Interviewer: What is the target, and where does the antibody sit on it?

Designer: It is a TusA family sulfurtransferase from the TACK group of archaea. The antibody Fv covers a largely helical surface and an adjoining loop. Structures and outcomes here are all model predictions, and experiments might show otherwise.

Interviewer: The target sequence is: MDIEKLDVRGKMCPLPVAFTKRKLDAMASGQLLEVTGEGELEFDNVQRWVKNQGHEVVEASRSGGEFKVLVKKR

The starting heavy and light chains are: VH: EVQLVESGGGLVQPGGSLRLSCATSGYSLTNTYMHWMRQAPGKGLEWVAGIIAEDGRTSYADSVKGRFTISVDKSKNTLYLQMNSLRAEDTAVYYCARQDWNFDRDPFTIKEVWGQGTLVTVSS VL: DIQMTQSPSSLSASVGDRVTITCRASQDIDFALNWYQQKPGKAPKLLIYYADNLESGVPSRFSGSGSGTDYTLTISSLQPEDFATYYCQQVDEPPFTFGAGTKVEIK

Computed backbone of the complex, before any changes:
């Protein structure tokens, strides 16, 4: 399964959430999106918003100030 | 309802200092990005500085880096701009602006409110 | 820094006209663009955030579009209260730079 990618490194709140929404809105149900970004607040807000929308957080990790969130569109 | 009131503007000599205040009423500063913008008389808008109130991360326009410091006192719900080494080109109306976002809504919302401004004049 | 080139610098129009204002960014800003309206002696007012999201209370005759480097504000049918100066602002990365503004005047 191809994984769509979104890079929001360097973007501060609320942009990571806004860009994640725009990307997911263009995707089909069941598709995977990998969101790469920076910042603890940004990481927490992306995950919270994604879950509130009913998508699945398949995997979430942080390393070296960067984060990755793997989202499955509902 | 969020309201913003700027204060601290005035006349100052080149090389001098001023501290601007922006009192914000209403809601807590959670999920809030605060900015200072300015507008020289008869000119366009310029973004000056911003701060994420929750974690204190700041950013500045190149024209003010090293001279201006943005800060927030969460206990007083007040945004500040400390302006040092002022130059004639810093003459402007200074606006504070508050952007609130809410990720718990569907769709999520962004609300931005500006103050009415305070005039800073840098002149001999 | 991201430069924002706004055009035209001014325009004259009549009530009822369709008005289009453009901004071009010096690099891809990925929909991170706001539009503001400012009337003389007043603070700016946010109209549209993130290219095409209408702020609460803004009339539906205002719309935004665009992607990448090119963005457009459209007023579908100009009203007397719409004569003002309009600014775009990229909000992709600091410094969050504004366009030079477009003054919309009565013909």
């Amino acid at each position: 399964m191809d994984i769509e990618k979104l890079d929001v490194r360097g973007k501060m709140c609320p942009l990571p959430v806004a860009f994640t929404k725009r990307k997911l809105d263009a995707m089909a149900s069941g598709q995977l999106l990998e969101v790469t970004g920076e910042g603890e607040l940004e990481f927490d807000n992306v995950q919270r918003w994604v879950k509130n929308q009913g998508h699945e957080v398949v995997e979430a990790s942080r390393s070296g100030g960067e984060f990755k969130v793997l989202v499955k569109k509902r | 309802e969020v309201q913003l009131v700027e204060s601290g503007g005035g006349l100052v000599q080149p090389g001098g200092s001023l501290r601007l205040s922006c009192a914000t009423s209403g809601y807590s500063l959670t999920n809030t990005y605060m900015h200072w913008m300015r507008q020289a008389p008869g000119k366009g808008l310029e973004w000056v500085a911003g701060i994420i109130a929750e974690d204190g991360r700041t950013s500045y326009a190149d024209s003010v880096k090293g001279r201006f410091t943005i800060s927030v006192d969460k206990s007083k719900n007040t945004l500040y701009l400390q302006m040092n080494s002022l130059r004639a080109e810093d003459t402007a109306v200074y606006y504070c602006a508050r952007q609130d976002w809410n990720f718990d809504r569907d769709p999520f919302t962004i609300k931005e409110v500006w103050g009415q401004g305070t005039l800073v004049t840098v002149s001999s | 820094d991201i430069q924002m080139t706004q055009s035209p610098s001014s325009l004259s129009a009549s009530v009822g006209d369709r008005v289009t204002i453009t901004c071009r960014a010096s690099q891809d800003i990925d929909f991170a663009l706001n539009w503001y309206q400012q009337k003389p002696g007043k603070a700016p007012k946010l109209l549209i955030y993130y290219a095409d999201n209408l702020e609460s209370g803004v009339p539906s005759r205002f719309s935004g579009s665009g992607s990448g480097t090119d963005y457009t504000l459209t007023i579908s049918s100009l009203q007397p209260e719409d004569f003002a100066t309009y600014y775009c602002q990229q909000v992709d990365e600091p410094p969050f730079t504004f366009g030079a503004g477009t003054k919309v005047e009565i013909k």

Numbering runs sequentially along each chain, and residues not marked heavy or light are the target's. Each trial is compared with the best design so far, the parent sequence. What happens with heavy N31R and I52S together?

Designer: Heavy N31 grazes N45 and R48, while heavy I52 rests against M12. The modelled interaction is about unchanged, so the parent sequence stays. The arginine puts positive charge near R48, and the serine only brushes M12 and L41. Both look unfavorable, so the contacts don't explain this tolerance.

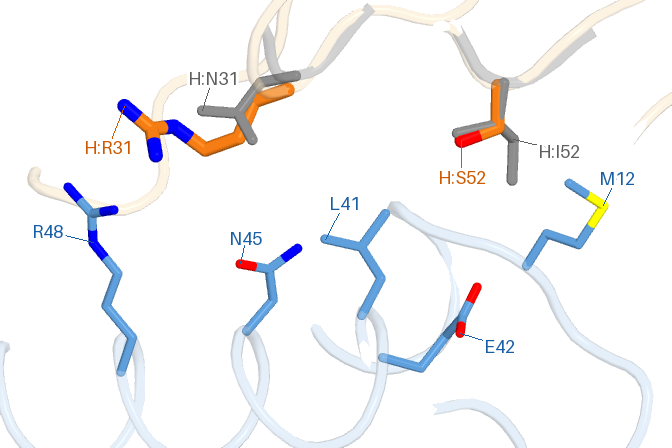
Heavy I52S and N31R near M12, L41 and R48, with old side chains gray, new ones orange and target residues blue. Here and below, any dashes link polar atoms that lie close in one sampled model; a bond that most other predictions lack is treated as absent in the text.

Interviewer: And heavy W101L, in CDR-H3?

Designer: The tryptophan lies against C13 and P14 in the target's loop. With leucine, the modelled interaction gets weaker. It keeps P14 but loses C13, probably because a smaller, branched side chain cannot cover what a flat ring does.

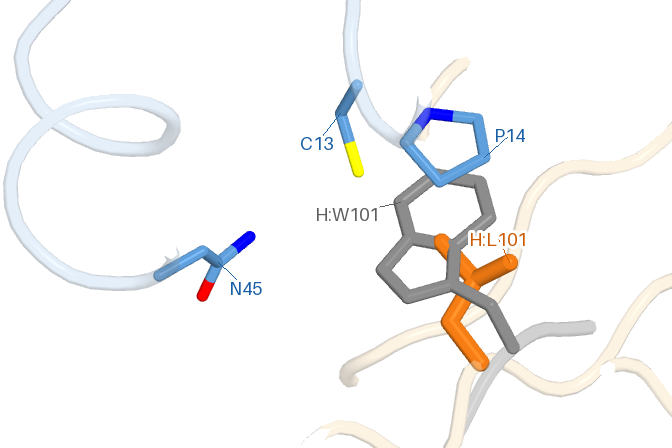
Heavy W101L beside C13, P14 and N45.

Interviewer: What about light Y50F?

Designer: This CDR-L2 tyrosine sits on P14, L15 and A18. The modelled interaction gets stronger, and the swap enters the parent sequence. Phenylalanine touches the same residues, so contacts alone give no reason. Perhaps this nonpolar patch offers little to repay a hydroxyl for shedding its water.

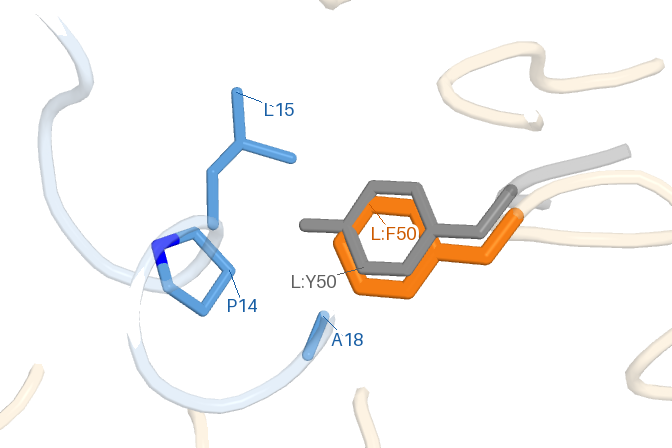
Light Y50F with P14, L15 and A18.

Interviewer: How does heavy W101F fare?

Designer: Again the starting point is tryptophan on C13 and P14. The modelled interaction holds level, and tryptophan stays. Phenylalanine reaches both residues, though contacts shift elsewhere and heavy D104 loses its salt bridge to R48. Taken with the leucine result, this suggests that an aromatic face is what matters.

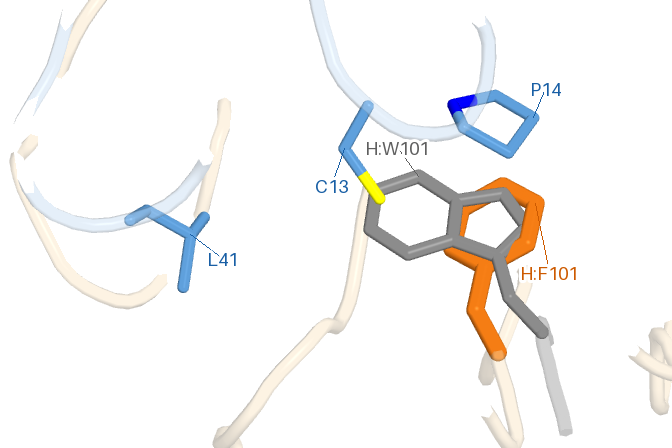
Heavy W101F near C13, P14 and L41.

Interviewer: Suppose light F50W comes with light V91Y?

Designer: Light F50 covers P14, L15 and A18, and light V91 just reaches L15. The pair makes the modelled interaction weaker. Tryptophan trades P14 for F19 and R22, and tyrosine presses on L15, but heavy D104 loses its hydrogen bond to N52 and heavy D106 leaves Q53. The added bulk may shift the antibody, though neither swap can be singled out.

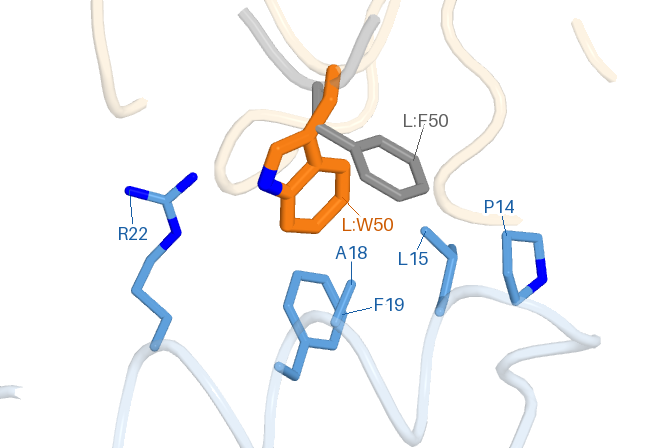
Light F50W among P14, L15, A18, F19 and R22.

Interviewer: What does heavy P107G do?

Designer: The proline, in CDR-H3, has only a glancing contact with K21. Here the modelled interaction gets stronger, so glycine is carried forward. It merely skims W49 and Q53, but its surroundings rearrange. Heavy F108 takes over P14 from heavy F103 and heavy E54 meets L41, while the R48 salt bridge and the heavy D106 contact with Q53 disappear. Removing proline's backbone constraint plausibly lets the loop settle differently.

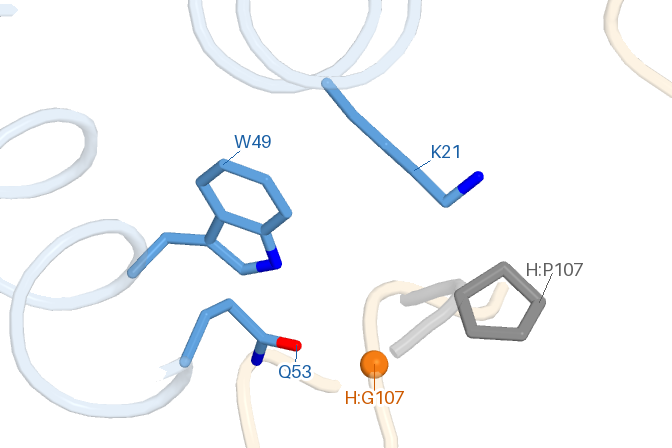
Heavy P107G near K21, W49 and Q53.

Interviewer: And heavy Q99D?

Designer: The glutamine only brushes P14, yet the modelled interaction gets weaker without it. Aspartate finds no lasting partner on the target, heavy E54 leaves L41, and heavy F108 leaves W49. A shorter, charged residue at the base of CDR-H3 may disturb the loop's support.

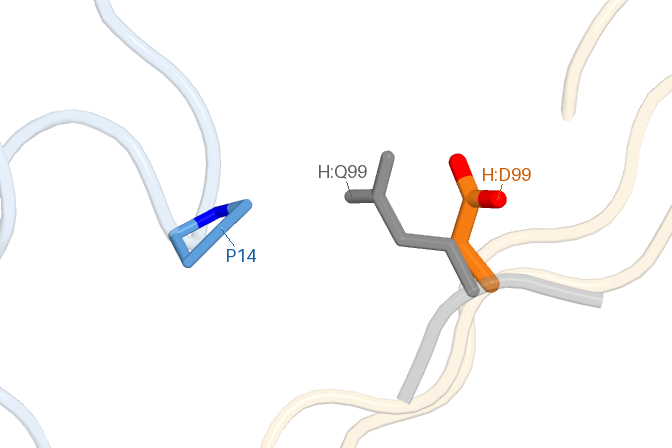
Heavy Q99D beside P14.

Interviewer: In CDR-L1, what comes of light D30F with A32V?

Designer: Light D30 lies against F19, and light A32 by now hardly reaches L15 and F19. Together the swaps give a stronger modelled interaction, and both join the parent sequence. Phenylalanine rests on F19, and valine fits against L15 and F19. Light F31 gains A18 and F19, and heavy F103 gains R48, though heavy Y33 slips from M12. Nonpolar side chains likely suit this greasy helix face, but the credit belongs to the pair.

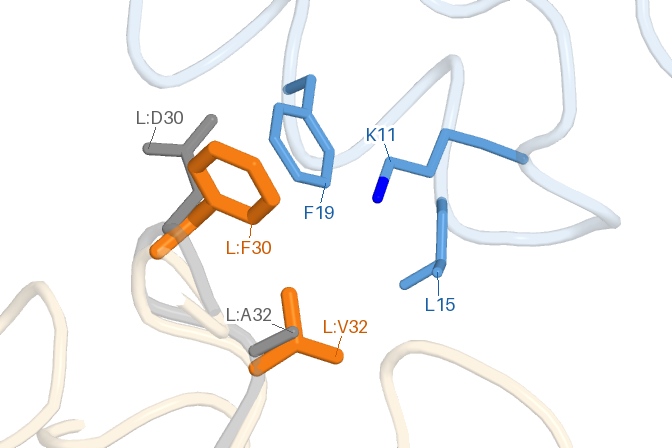
Light A32V and D30F with K11, L15 and F19.

Interviewer: How about heavy F103W plus R105Y?

Designer: Heavy F103 nestles among V17, N45, R48 and W49, its backbone hydrogen bonded to N52. Heavy R105 grazes N52 and Q53. There is no real change in the modelled interaction, so neither swap is kept. Tryptophan retains only N45 and W49, and tyrosine skims Q53. A new backbone hydrogen bond from heavy G107 to Q53 may offset the losses.

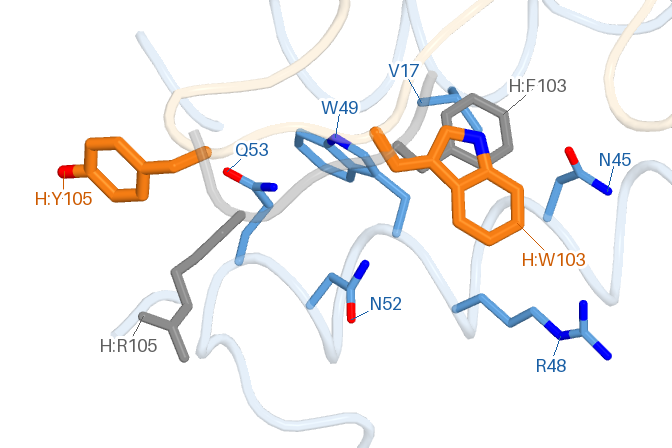
Heavy F103W and R105Y near V17, N45, R48, W49, N52 and Q53.

Interviewer: What about heavy N102D?

Designer: That asparagine has no stable contact with the target. The modelled interaction stays about the same, as does the parent sequence. Aspartate finds no partner either, so its charge presumably has little to act on.

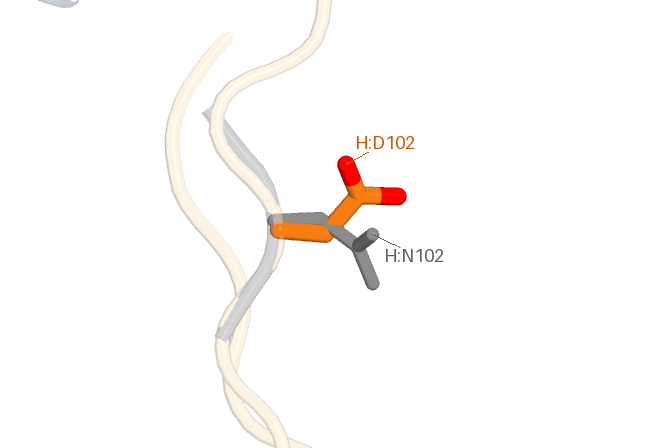
Heavy N102D, with no target residue close enough to draw.

Interviewer: And heavy Y33F?

Designer: This CDR-H1 tyrosine now only skirts M12 and C13. Removing its hydroxyl leaves the modelled interaction essentially unchanged, and the swap is set aside. Phenylalanine makes no persistent contact, suggesting those faint touches contribute little.

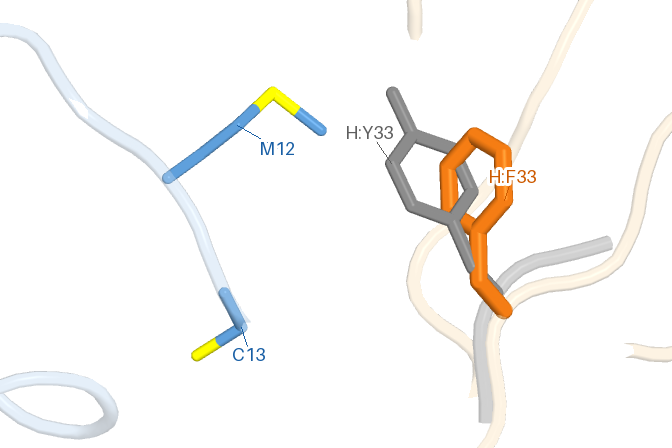
Heavy Y33F near M12 and C13.

Interviewer: What happens with heavy D55G, in CDR-H2?

Designer: The aspartate is in marginal contact with L41. The modelled interaction weakens. Glycine has no lasting target contact, and although heavy R57 gains M12, light P94 loses it and heavy F103 loses R48. Aspartate may help shape its loop, since its own contact seems too faint to explain the result.

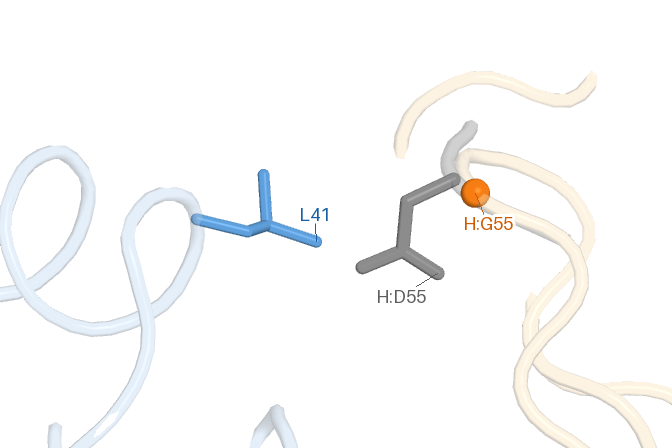
Heavy D55G beside L41.

Interviewer: Take heavy I52T together with light F30I.

Designer: Heavy I52 leans on M12, and light F30 on F19. A weaker modelled interaction results. Threonine leaves M12, which light F96 picks up, and only brushes L41. Isoleucine still meets F19, but R22 loses a backbone hydrogen bond with light F50 and a salt bridge with light D52, and heavy F103 leaves R48. Since serine at heavy 52 is tolerated in an earlier pair, the lost ring is a suspect, though an unproven one.

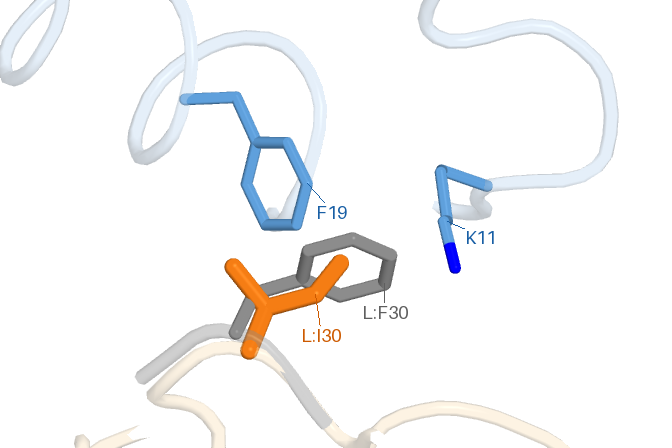
Light F30I near K11 and F19.

Interviewer: And light F30I paired with light V32A?

Designer: Both old residues touch F19, and the valine also touches L15. Once more the modelled interaction gets weaker. Isoleucine keeps F19, but alanine scarcely reaches L15 and loses F19, while heavy Y33 regains M12. Thinner coverage of the nonpolar patch is the likely cause, with the share of each swap unknown.

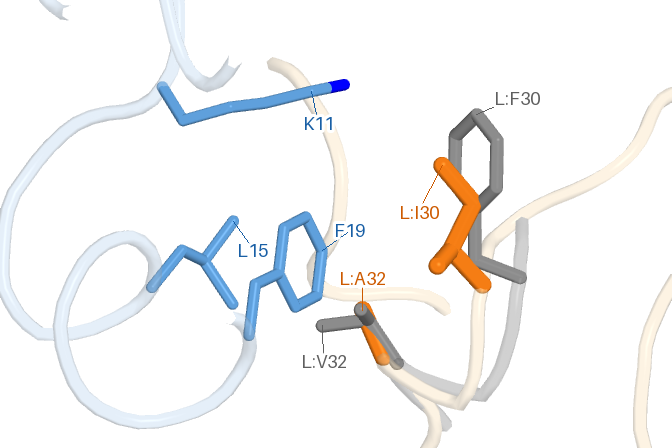
Light F30I and V32A with K11, L15 and F19.

Interviewer: What of heavy G107L with light F50Y?

Designer: At this point heavy G107 makes a backbone hydrogen bond to W49. Light F50 sits on L15 and A18, with its own backbone bond to R22. The modelled interaction comes out about even, so the parent sequence stands. Leucine loses the W49 bond and grazes Q53, while tyrosine keeps all the phenylalanine's contacts. The swaps could mask each other, or the hydroxyl may matter less in this setting. The earlier gain at heavy 107 may owe more to losing proline than to having glycine.

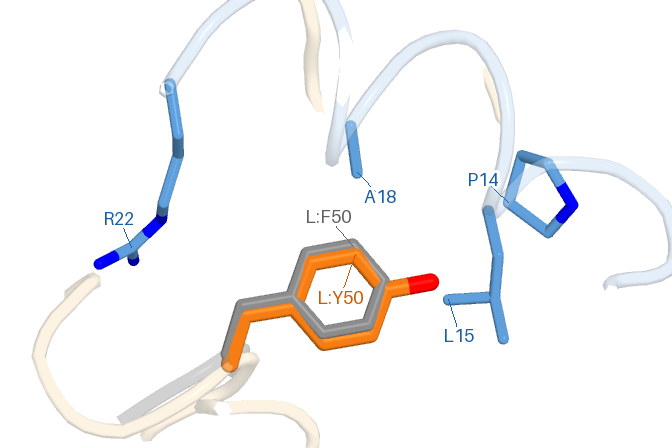
Light F50Y with P14, L15, A18 and R22.

Interviewer: How do light F30W and V32F fare?

Designer: Light F30 rests on F19, and light V32 on L15 and F19. With the larger pair, the modelled interaction gets weaker. Tryptophan keeps F19, and phenylalanine adds A18 to the valine's contacts. The extra reach doesn't pay, perhaps because one or both rings crowd the site.

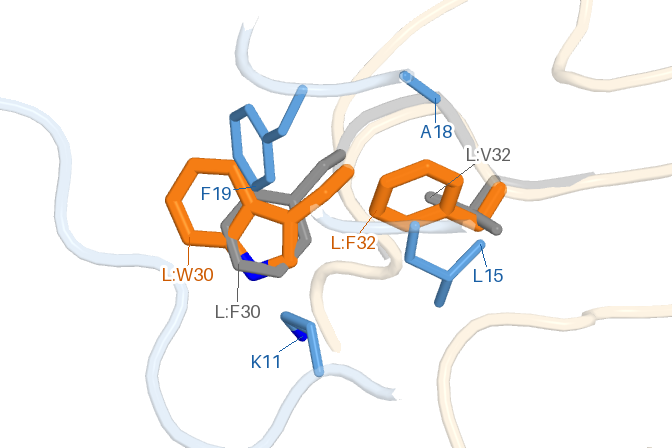
Light V32F and F30W near K11, L15, A18 and F19.

Interviewer: And heavy Y33I?

Designer: The tyrosine again lies at the fringe of M12 and C13. The modelled interaction shows no clear change, and tyrosine remains. Isoleucine, like phenylalanine, has no consistent target contact, so even the ring appears dispensable.

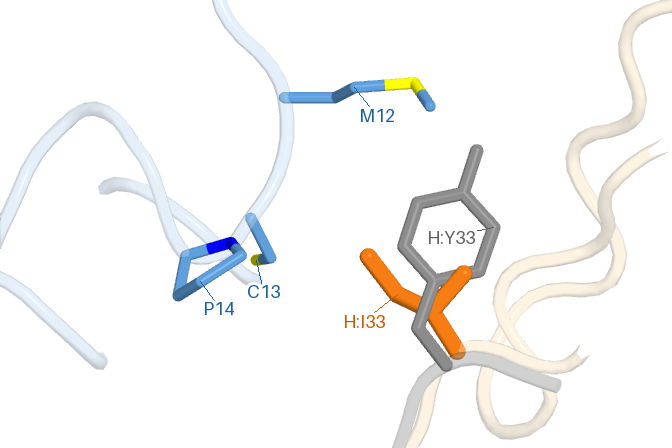
Heavy Y33I near M12, C13 and P14.

Interviewer: Which design is best overall?

Designer: The one carrying heavy P107G and light D30F, A32V and Y50F. Its modelled interaction is far stronger than the starting design's, and its interface is predicted with confidence.

Its sequences are: VH: EVQLVESGGGLVQPGGSLRLSCATSGYSLTNTYMHWMRQAPGKGLEWVAGIIAEDGRTSYADSVKGRFTISVDKSKNTLYLQMNSLRAEDTAVYYCARQDWNFDRDGFTIKEVWGQGTLVTVSS VL: DIQMTQSPSSLSASVGDRVTITCRASQDIFFVLNWYQQKPGKAPKLLIYFADNLESGVPSRFSGSGSGTDYTLTISSLQPEDFATYYCQQVDEPPFTFGAGTKVEIK

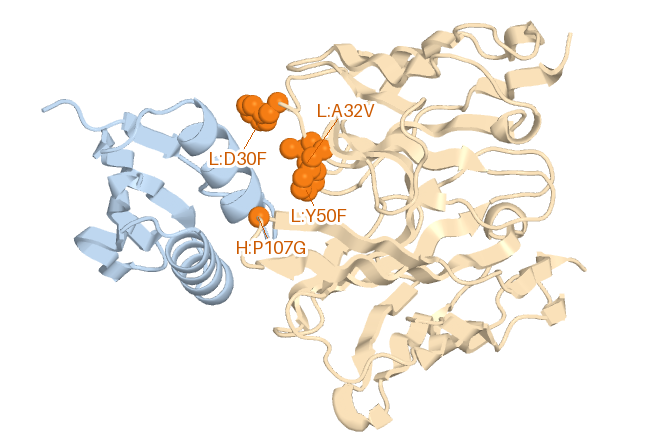
The final complex, with the target pale blue, the binder pale orange and side chains that differ from the start as orange spheres.

Interviewer: So what does this target want from a binder?

Designer: The predictions favor well-fitted nonpolar cover for L15, A18 and F19, supplied by phenylalanines at light 30, 31 and 50 and a modest valine at light 32. They favor an aromatic ring at heavy 101 over C13 and P14, and a residue other than proline at heavy 107, with glycine the one that helps on its own. Heavy F103 and F108 bring further rings against V17 and W49, while heavy I52 and light P94 flank M12.

Around that core, the model pairs heavy R57 with E42, light D52 with R22 and light D92 with K11, though no trial swaps those residues. Heavy 33 and 102 tolerate the changes tried.

The predictions argue against leucine at heavy 101, shrinking or enlarging light 30 and 32 together, and combining bulky rings at light 50 and 91. They also favor keeping heavy Q99 and D55, which hardly touch the target but may hold the binding loops in shape.